User: The target is an SH3 domain-containing protein from Pontibacillus.

Target sequence: MIFEVIKEHQSSQQEPIQLKVGDHVSFTDRLSGPEGWERWIYCYSDETKLEGWVPEQIIYKFKENQGVLMRDYVAKELDVKVGDKFQLIEELNGWIRGRLISSNEEGWLPKDYIEPSRE

Starting nanobody, numbered sequentially: QVQLQESGGGLVQAGGSLRLSCVASGRTFSDDLMVWFRQAPGKERKFVAAITAVGTSYAESVKGRFTISRDNAKNTVHLQMNSLKPEDTAVYYCHSQLTPPGRAYWGKGTQVTVSS

Predicted structure:
């Protein structure tokens, strides 16, 4: 399904956390607030030495502050301008993952930055 | 370039107080999640306190003793630490995140040592 970007977004050029299904992570205590962050957990990967915020829904917690990934996750944001066309793949925690039509680049955007494209 | 700089650490006796500051530069941080983490030697970093434009959150071990606050005009976050205990001894790190999938920023840390 094709969407159109209605709000500009620029990401940083940092190396995002990258995780594969089955990866072991350790993490901090889950935030019980503030609003917008309740379903994100700050994780550390021994496999990649990367760290970052990960949706809690994709982590199987088998021990206090330890878990395994139930699917792949890359915390990459997209750089977009108003009018860019975007193919939605999934939605998590108010964010969408998808692909820019113009560049074929995949990444995340806030759900509020897009709307259904006409035709 | 975005940078975070912590200050205010030091040596203090148990029961005492310290106030940590984290000054951000390179952009405005008023919309960021700002977090204090701490790390004791040989251990993973642990969450201490977080603040956004709309609220705060605290680790259970520091509730009632620590207070996080922000001064958006000075692009600064503070951690007021009262009733300090030896187990609060750690390097305290300031962390900033604008959006969950995205770039994390970290300071270099400031040492807090609480003697009995």
């Amino acid at each position: 399904m094709i969407f159109e970007v209605i709000k500009e977004h620029q990401s940083s050029q940092q190396e995002p956390i990258q995780l594969k299904v089955g990866d072991h992570v350790s993490f901090t205590d889950r935030l019980s607030g503030p609003e917008g962050w309740e379903r994100w957990i700050y994780c550390y990967s021994d496999e990649t030495k990367l760290e970052g915020w990960v949706p809690e829904q994709i982590i199987y917690k088998f021990k206090e502050n330890q878990g395994v990934l139930m699917r792949d996750y890359v915390a990459k944001e997209l750089d977009v301008k108003v009018g860019d066309k975007f193919q939605l793949i999934e939605e998590l925690n108010g964010w969408i993952r998808g692909r820019l039509i113009s560049s074929n680049e995949e990444g995340w955007l806030p759900k509020d930055y897009i709307e259904p494209s006409r035709e | 370039q975005v940078q975070l700089q912590e200050s205010g650490g030091g040596l203090v006796q148990a029961g005492g107080s310290l106030r940590l500051s984290c000054v951000a530069s390179g952009r405005t941080f008023s919309d960021d999640l700002m977090v204090w983490f701490r790390q004791a030697p040989g251990k993973e970093r642990k969450f201490v306190a977080a603040i956004t434009a709309v609220g705060t959150s605290y680790a259970e071990s520091v509730k009632g003793r620590f207070t996080i606050s922000r001064d958006n005009a000075k692009n600064t976050v503070h951690l007021q630490m009262n009733s300090l205990k030896p187990e609060d001894t750690a390097v305290y790190y300031c962390h900033s995140q604008l959006t969950p999938p995205g770039r994390a920023y970290w300071g270099k840390g400031t040492q807090v040592t609480v003697s009995s």

All structures and binding outcomes here are computed, and none has been checked by experiment.

With leucine in place of the binder's Thr52 and phenylalanine in place of Arg103, is it predicted to be a poorer binder?

Advisor: Yes, a poorer one, with no reliable pose. In the parent, Thr52 in CDR2 rests on target Pro34, and Arg103 in CDR3 lies against target Ser12 and Gln14. Phenylalanine may suit that polar loop badly, but either edit could be responsible.

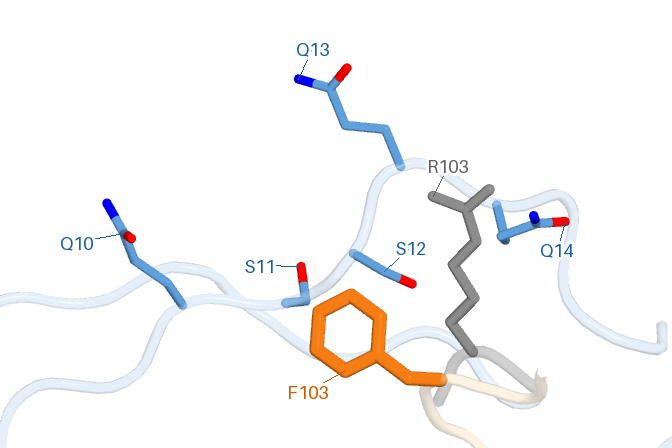
Phenylalanine replacing Arg103 near target Ser12 and Gln14, overlaid on the parent's pose, with the old side chain gray, the new orange and the target blue. These views use one predicted model apiece and draw its polar contacts as dashes; the description keeps to bonds found in a majority of the models.

User: Are aspartate in place of Leu33 and lysine in place of Pro100 a predicted upgrade?

Advisor: No, a downgrade, and the docking becomes uncertain. Leu33 in CDR1 touches target Leu31, Pro34, Trp37 and Trp53, while Pro100 in CDR3 meets target Trp37, Trp40 and Trp95. Burying charge against such hydrophobic surfaces is probably costly.

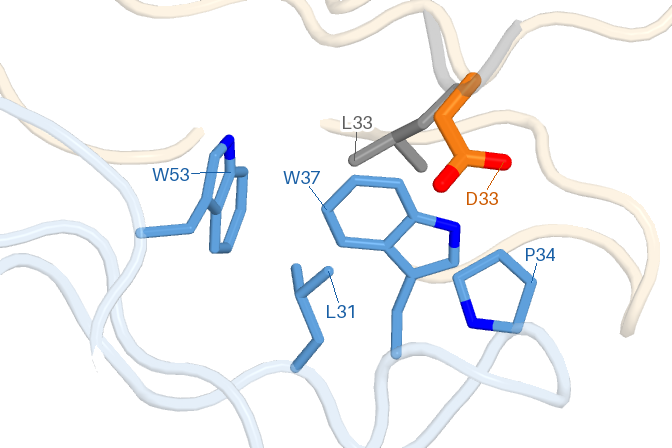
Aspartate replacing Leu33 near target Trp37 and Trp53, overlaid on the parent's pose.

User: Do arginine in place of Gly55 and threonine in place of Leu98 outperform the parent in the predictions?

Advisor: No, the variant underperforms and finds no convincing pose. Gly55 in CDR2 only grazes target Pro34, as Leu98 in CDR3 does target Trp37. Such light contacts don't explain the loss.

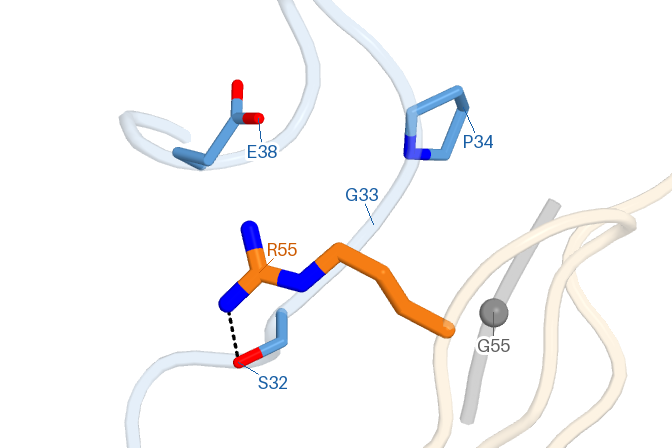
Arginine replacing Gly55 near target Gly33 and Pro34.

User: Does predicted affinity rise or fall with lysine in place of Thr99 and leucine in place of Ala104?

Advisor: It falls, leaving the placement unresolved. In CDR3, Thr99 hydrogen-bonds to target Glu77 and leans on target Trp95, while Ala104 brushes target Gln14. Lysine could in principle pair with the glutamate, but either larger side chain may fit poorly.

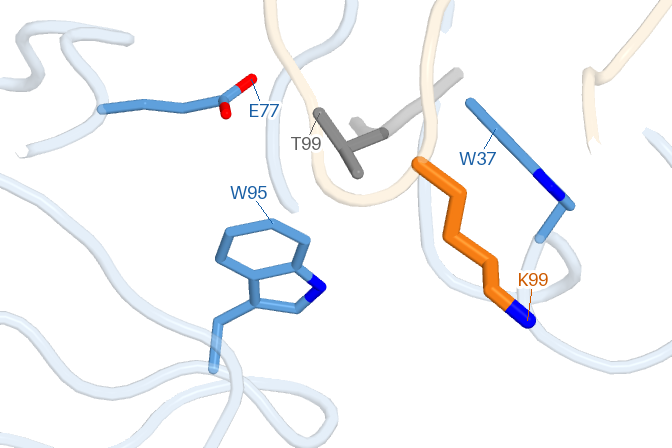
Lysine replacing Thr99 near target Glu77 and Trp95, overlaid on the parent's pose.

User: Is a poorer binder expected with leucine in place of Gly55 and threonine in place of Ser57?

Advisor: Yes, a poorer one, without a dependable pose. Both CDR2 residues skim the target's loop, Gly55 at Pro34 and Ser57 from Leu31 to Pro34. The contacts don't reveal which edit hurts.

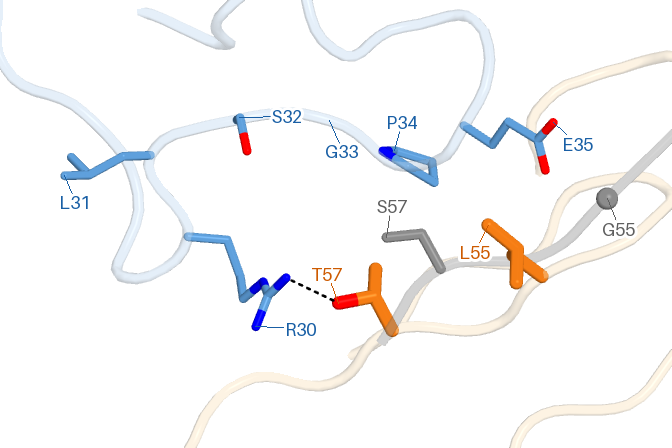
Leucine replacing Gly55 and threonine replacing Ser57 beside target Leu31 to Pro34.

User: Is tryptophan in place of Thr52, alone, a predicted upgrade?

Advisor: No, a downgrade, with no trustworthy docking. Aromatic rings often stack well on proline, but the space where threonine meets target Pro34 may be too small for one.

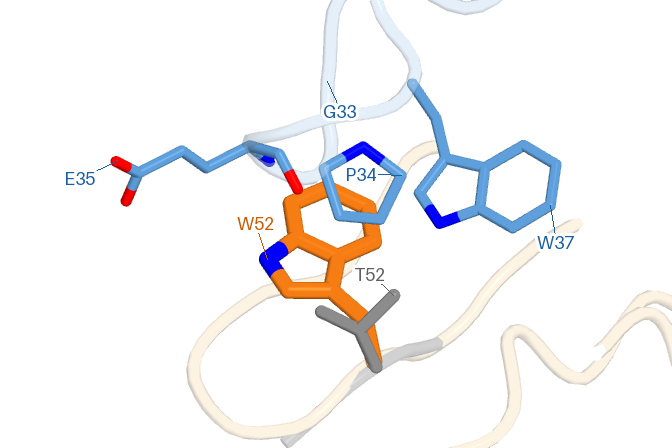
Tryptophan replacing Thr52 near target Pro34, overlaid on the parent's pose.

User: Does glutamate in place of Thr52 outperform the parent in the modelling?

Advisor: No, it underperforms, and its pose is uncertain. It puts a longer, negative side chain by target Pro34 and near target Glu35. Together with tryptophan, this suggests the position prefers something compact and neutral.

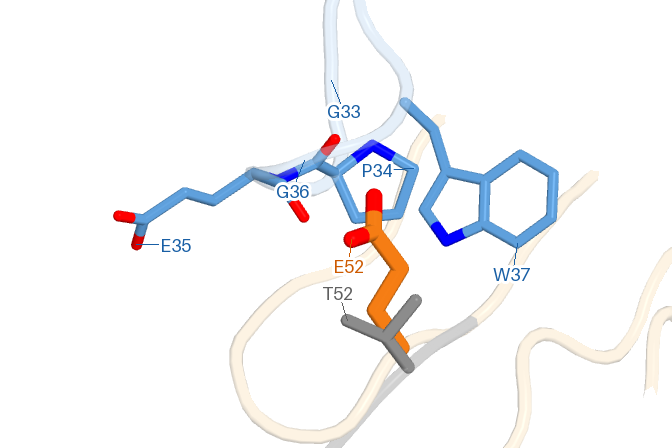
Glutamate replacing Thr52 near target Pro34 and Glu35, overlaid on the parent's pose.

User: Does methionine in place of Leu33 gain or lose predicted affinity?

Advisor: It loses affinity, and no clear binding mode emerges. Methionine is still hydrophobic, so leucine's branched shape probably matters in fitting among target Leu31, Pro34, Trp37 and Trp53.

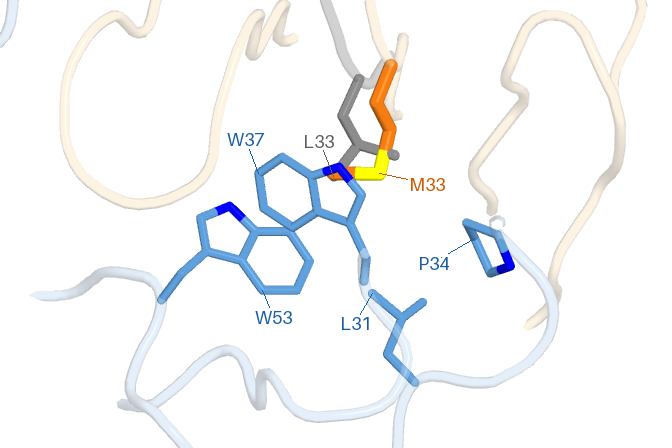
Methionine replacing Leu33 near target Leu31, Pro34, Trp37 and Trp53.

User: Do tyrosine in place of Gln97 and methionine in place of Pro100 make a poorer predicted binder?

Advisor: Yes, a poorer one that cannot be placed reliably. Gln97 in CDR3 touches target Trp37 and Trp53 and hydrogen-bonds to the latter. Tyrosine may crowd them, or losing proline may loosen the binder's loop.

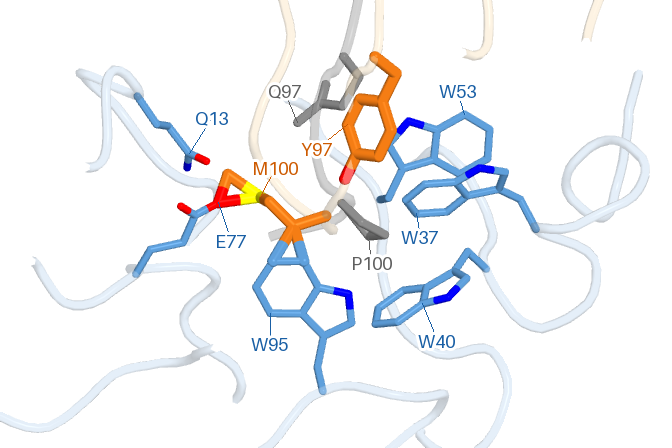
Tyrosine replacing Gln97 and methionine replacing Pro100 near target Trp37, Trp40 and Trp53.

User: Are arginine in place of Val54 and methionine in place of Pro101 a predicted upgrade?

Advisor: Yes, a large upgrade, and this becomes the parent. Met101 in CDR3 keeps proline's contacts with target Trp40, Ala75, Trp95 and Trp108 and also reaches target Tyr73 and Glu77, plausibly filling the aromatic pocket better. Arg54 in CDR2 lies against the target's acidic Glu35, which valine scarcely reached. The gain comes despite Gly102 losing a backbone hydrogen bond to target Glu77, and neither edit can be credited alone.

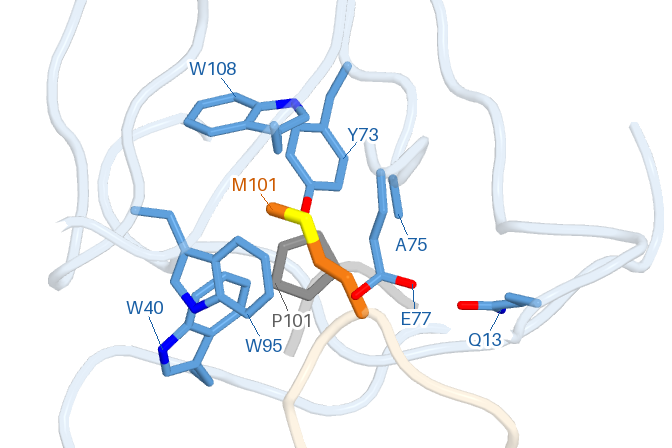
Methionine replacing Pro101 among target Trp40, Tyr73, Trp95 and Trp108.

User: Is serine in place of Gly102 predicted to outperform this parent?

Advisor: Yes, it outperforms it and is carried forward. Like glycine, this CDR3 serine only brushes target Ser12 and Glu77, and Pro100 actually slips off target Trp95. The contacts don't explain the gain, though serine might steady the loop.

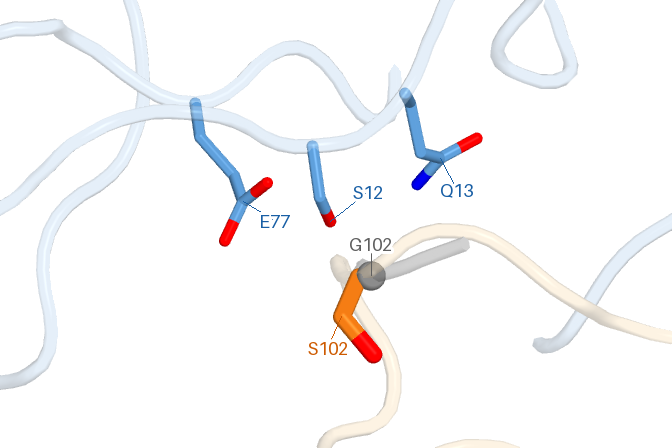
Serine replacing Gly102 near target Ser12 and Glu77.

User: What happens to predicted affinity with glutamate in place of Gly55 and isoleucine in place of His95?

Advisor: It neither rises nor falls appreciably, so the parent stays. Glu55 settles on target Pro34 and hydrogen-bonds to the backbone of target Glu35, while Ile95 in CDR3 gives up histidine's hydrogen bond to target Trp53. The effects may cancel, or both may be small.

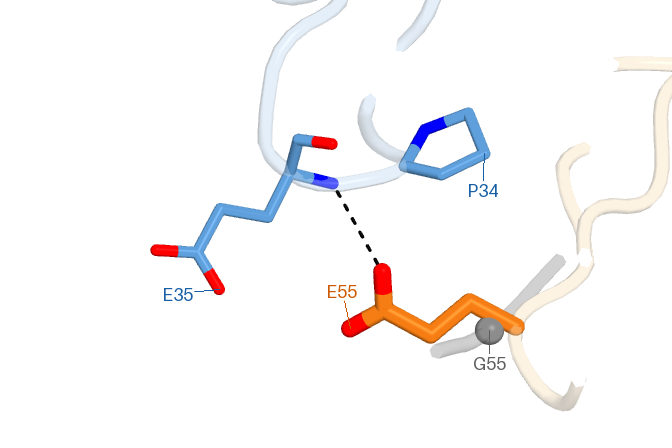
Glutamate replacing Gly55 near target Pro34 and Glu35.

User: Is a poorer binder predicted with lysine in place of Gly55 and arginine in place of Ser102?

Advisor: Yes, a far poorer one. Lys55 reaches target Gly33 and Glu35, and Arg102 forms a salt bridge with target Glu77 and a hydrogen bond to target His9. However, Ser57 loses a hydrogen bond to target Ser32, and Arg103 leaves target Ser12. The long side chains may displace their neighbours.

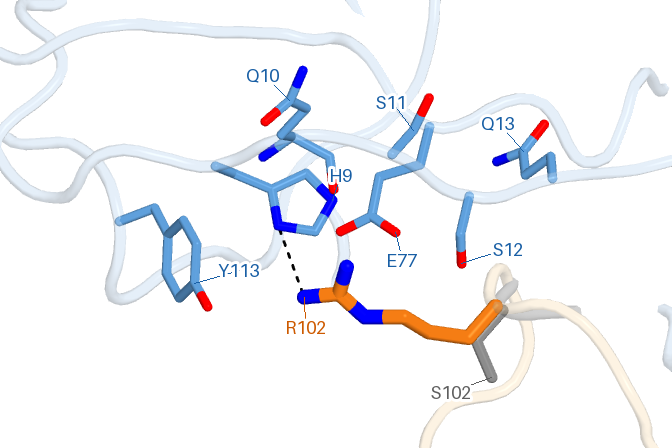
Arginine replacing Ser102 near target His9 and Glu77.

User: Are serine in place of Leu98 and threonine in place of Pro100 an expected upgrade?

Advisor: No, a steep downgrade, with no credible pose left. Leu98 hardly meets target Trp37, but Pro100 sits against target Trp37 and Trp40. Proline's rigid ring may be what is missed, although it is never replaced alone.

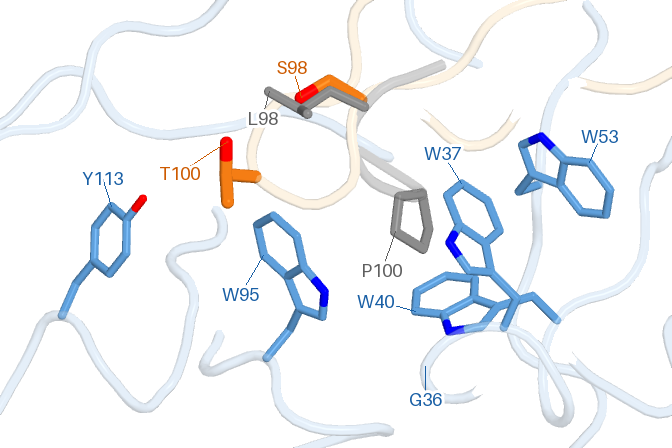
Serine replacing Leu98 and threonine replacing Pro100 near target Trp37 and Trp40, overlaid on the parent's pose.

User: Does tyrosine in place of Thr99 outperform the parent in the predictions?

Advisor: No, it underperforms. Tyrosine keeps threonine's contact with target Trp95 and adds packing and hydrogen bonds with target His9 and Glu77. Those additions don't account for the result; the ring may carry a cost in fit.

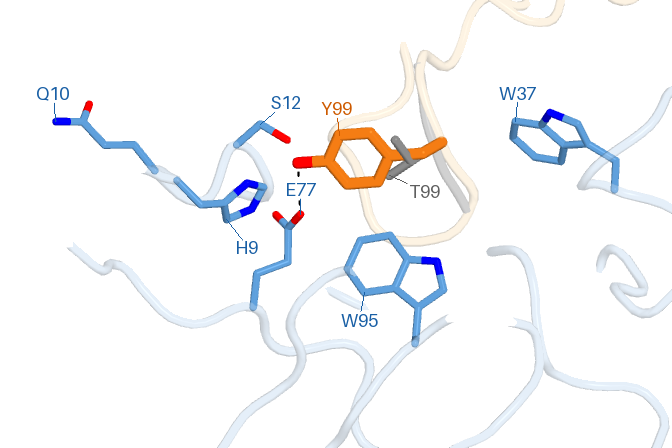
Tyrosine replacing Thr99 near target His9, Glu77 and Trp95.

User: With alanine in place of Ser57 alongside tyrosine in place of Thr99, is affinity predicted to rise or fall?

Advisor: It falls below the parent's. Alanine lacks a hydroxyl and trades serine's hydrogen bonds to target Ser32 for contact with target Pro34. Tyr99 again bonds to target Glu77, while His95 loses its bond to target Trp53. Since tyrosine alone is unfavourable, alanine's share is unclear.

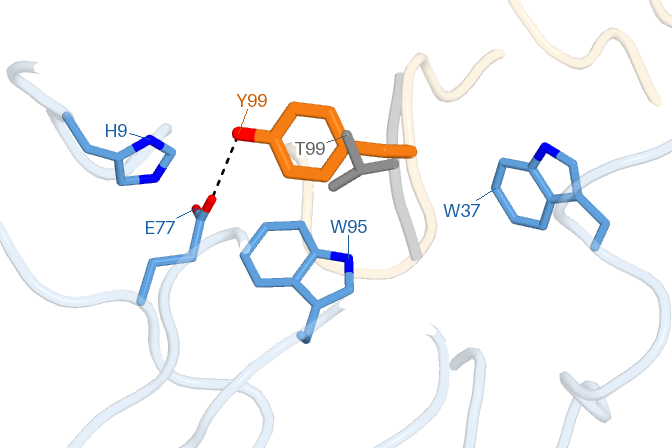
Tyrosine replacing Thr99 near target Trp37, Glu77 and Trp95.

User: Do asparagine in place of Thr52 and aspartate in place of Tyr58 make a poorer predicted binder?

Advisor: No, a better one, which becomes the parent. Asn52, compact and neutral, keeps the contact with target Pro34, and position 58 in CDR2 has no lasting target contact before or after. His95 loses its bond to target Trp53, and Arg103 its packing against target Ser12. The contacts explain neither the gain nor which edit supplies it.

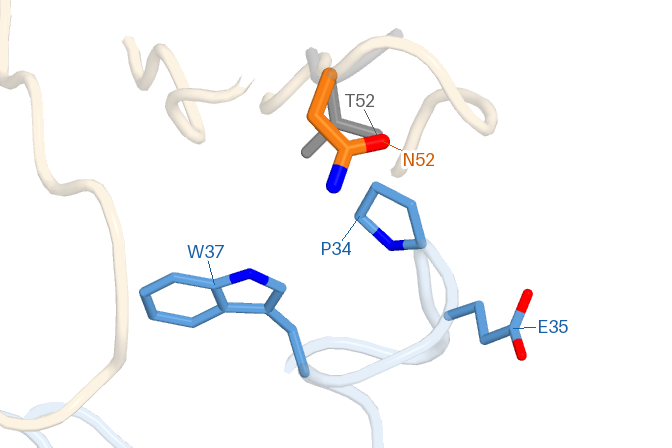
Asparagine replacing Thr52 near target Pro34 and Trp37.

User: Are phenylalanine in place of Gly55 and glutamate in place of Gln97 a predicted upgrade?

Advisor: No, a large downgrade. Glu97 keeps glutamine's contacts with target Trp37 and Trp53 but brings charge beside those rings. Phe55 covers target Pro34 and Glu35, while Arg54 loses that glutamate. Backbone hydrogen bonds from Phe47 to target Thr28 and from Ser102 to target Gln14 also go. Buried charge or a displaced CDR2 could be responsible.

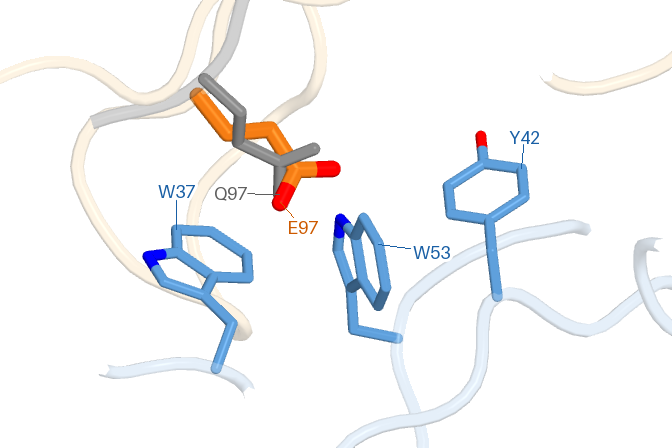
Glutamate replacing Gln97 near target Trp37, Tyr42 and Trp53.

User: Which design is best overall?

Advisor: The one carrying Asn52, Arg54, Asp58, Met101 and Ser102. It is predicted to bind far better than the start, with a confidently modelled interface.

Final sequence: QVQLQESGGGLVQAGGSLRLSCVASGRTFSDDLMVWFRQAPGKERKFVAAINARGTSDAESVKGRFTISRDNAKNTVHLQMNSLKPEDTAVYYCHSQLTPMSRAYWGKGTQVTVSS

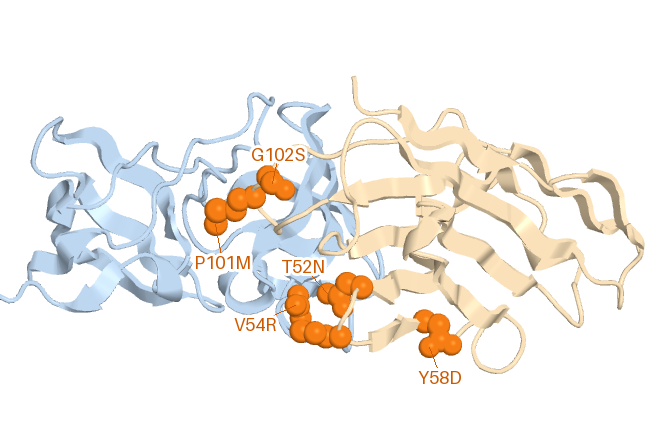
The final complex, with the target pale blue, the binder pale orange and side chains that differ from the start as orange spheres.

User: What does this target want from a binder?

Advisor: The predictions favour close-fitting, uncharged side chains against its tryptophans: Leu33 and Gln97 at target Trp37 and Trp53, Pro100 at target Trp37 and Trp40, Thr99 at target Trp95, and flexible Met101 in the pocket lined by target Trp40, Tyr73, Trp95 and Trp108.

Around that core, they favour compact polar residues at binder positions 52, 57 and 102, with Arg54 beside target Glu35 and the backbone of binder residues 101 to 104 bonding to target Gln14. Support for Asn52, Arg54, Asp58 and Met101 comes only from paired edits.

The binder's framework, untested here, also contributes. Phe37 and Trp106 meet target Tyr42, Phe47 covers target Thr28 and Leu31, and Arg45 forms a salt bridge with target Glu51.

The predictions argue against bulk at binder positions 52 and 99, glutamate at 52 and even methionine at 33. Less directly, they disfavour replacing Pro100 or putting charge against the tryptophans. Extra contacts alone are a poor guide to better predicted binding.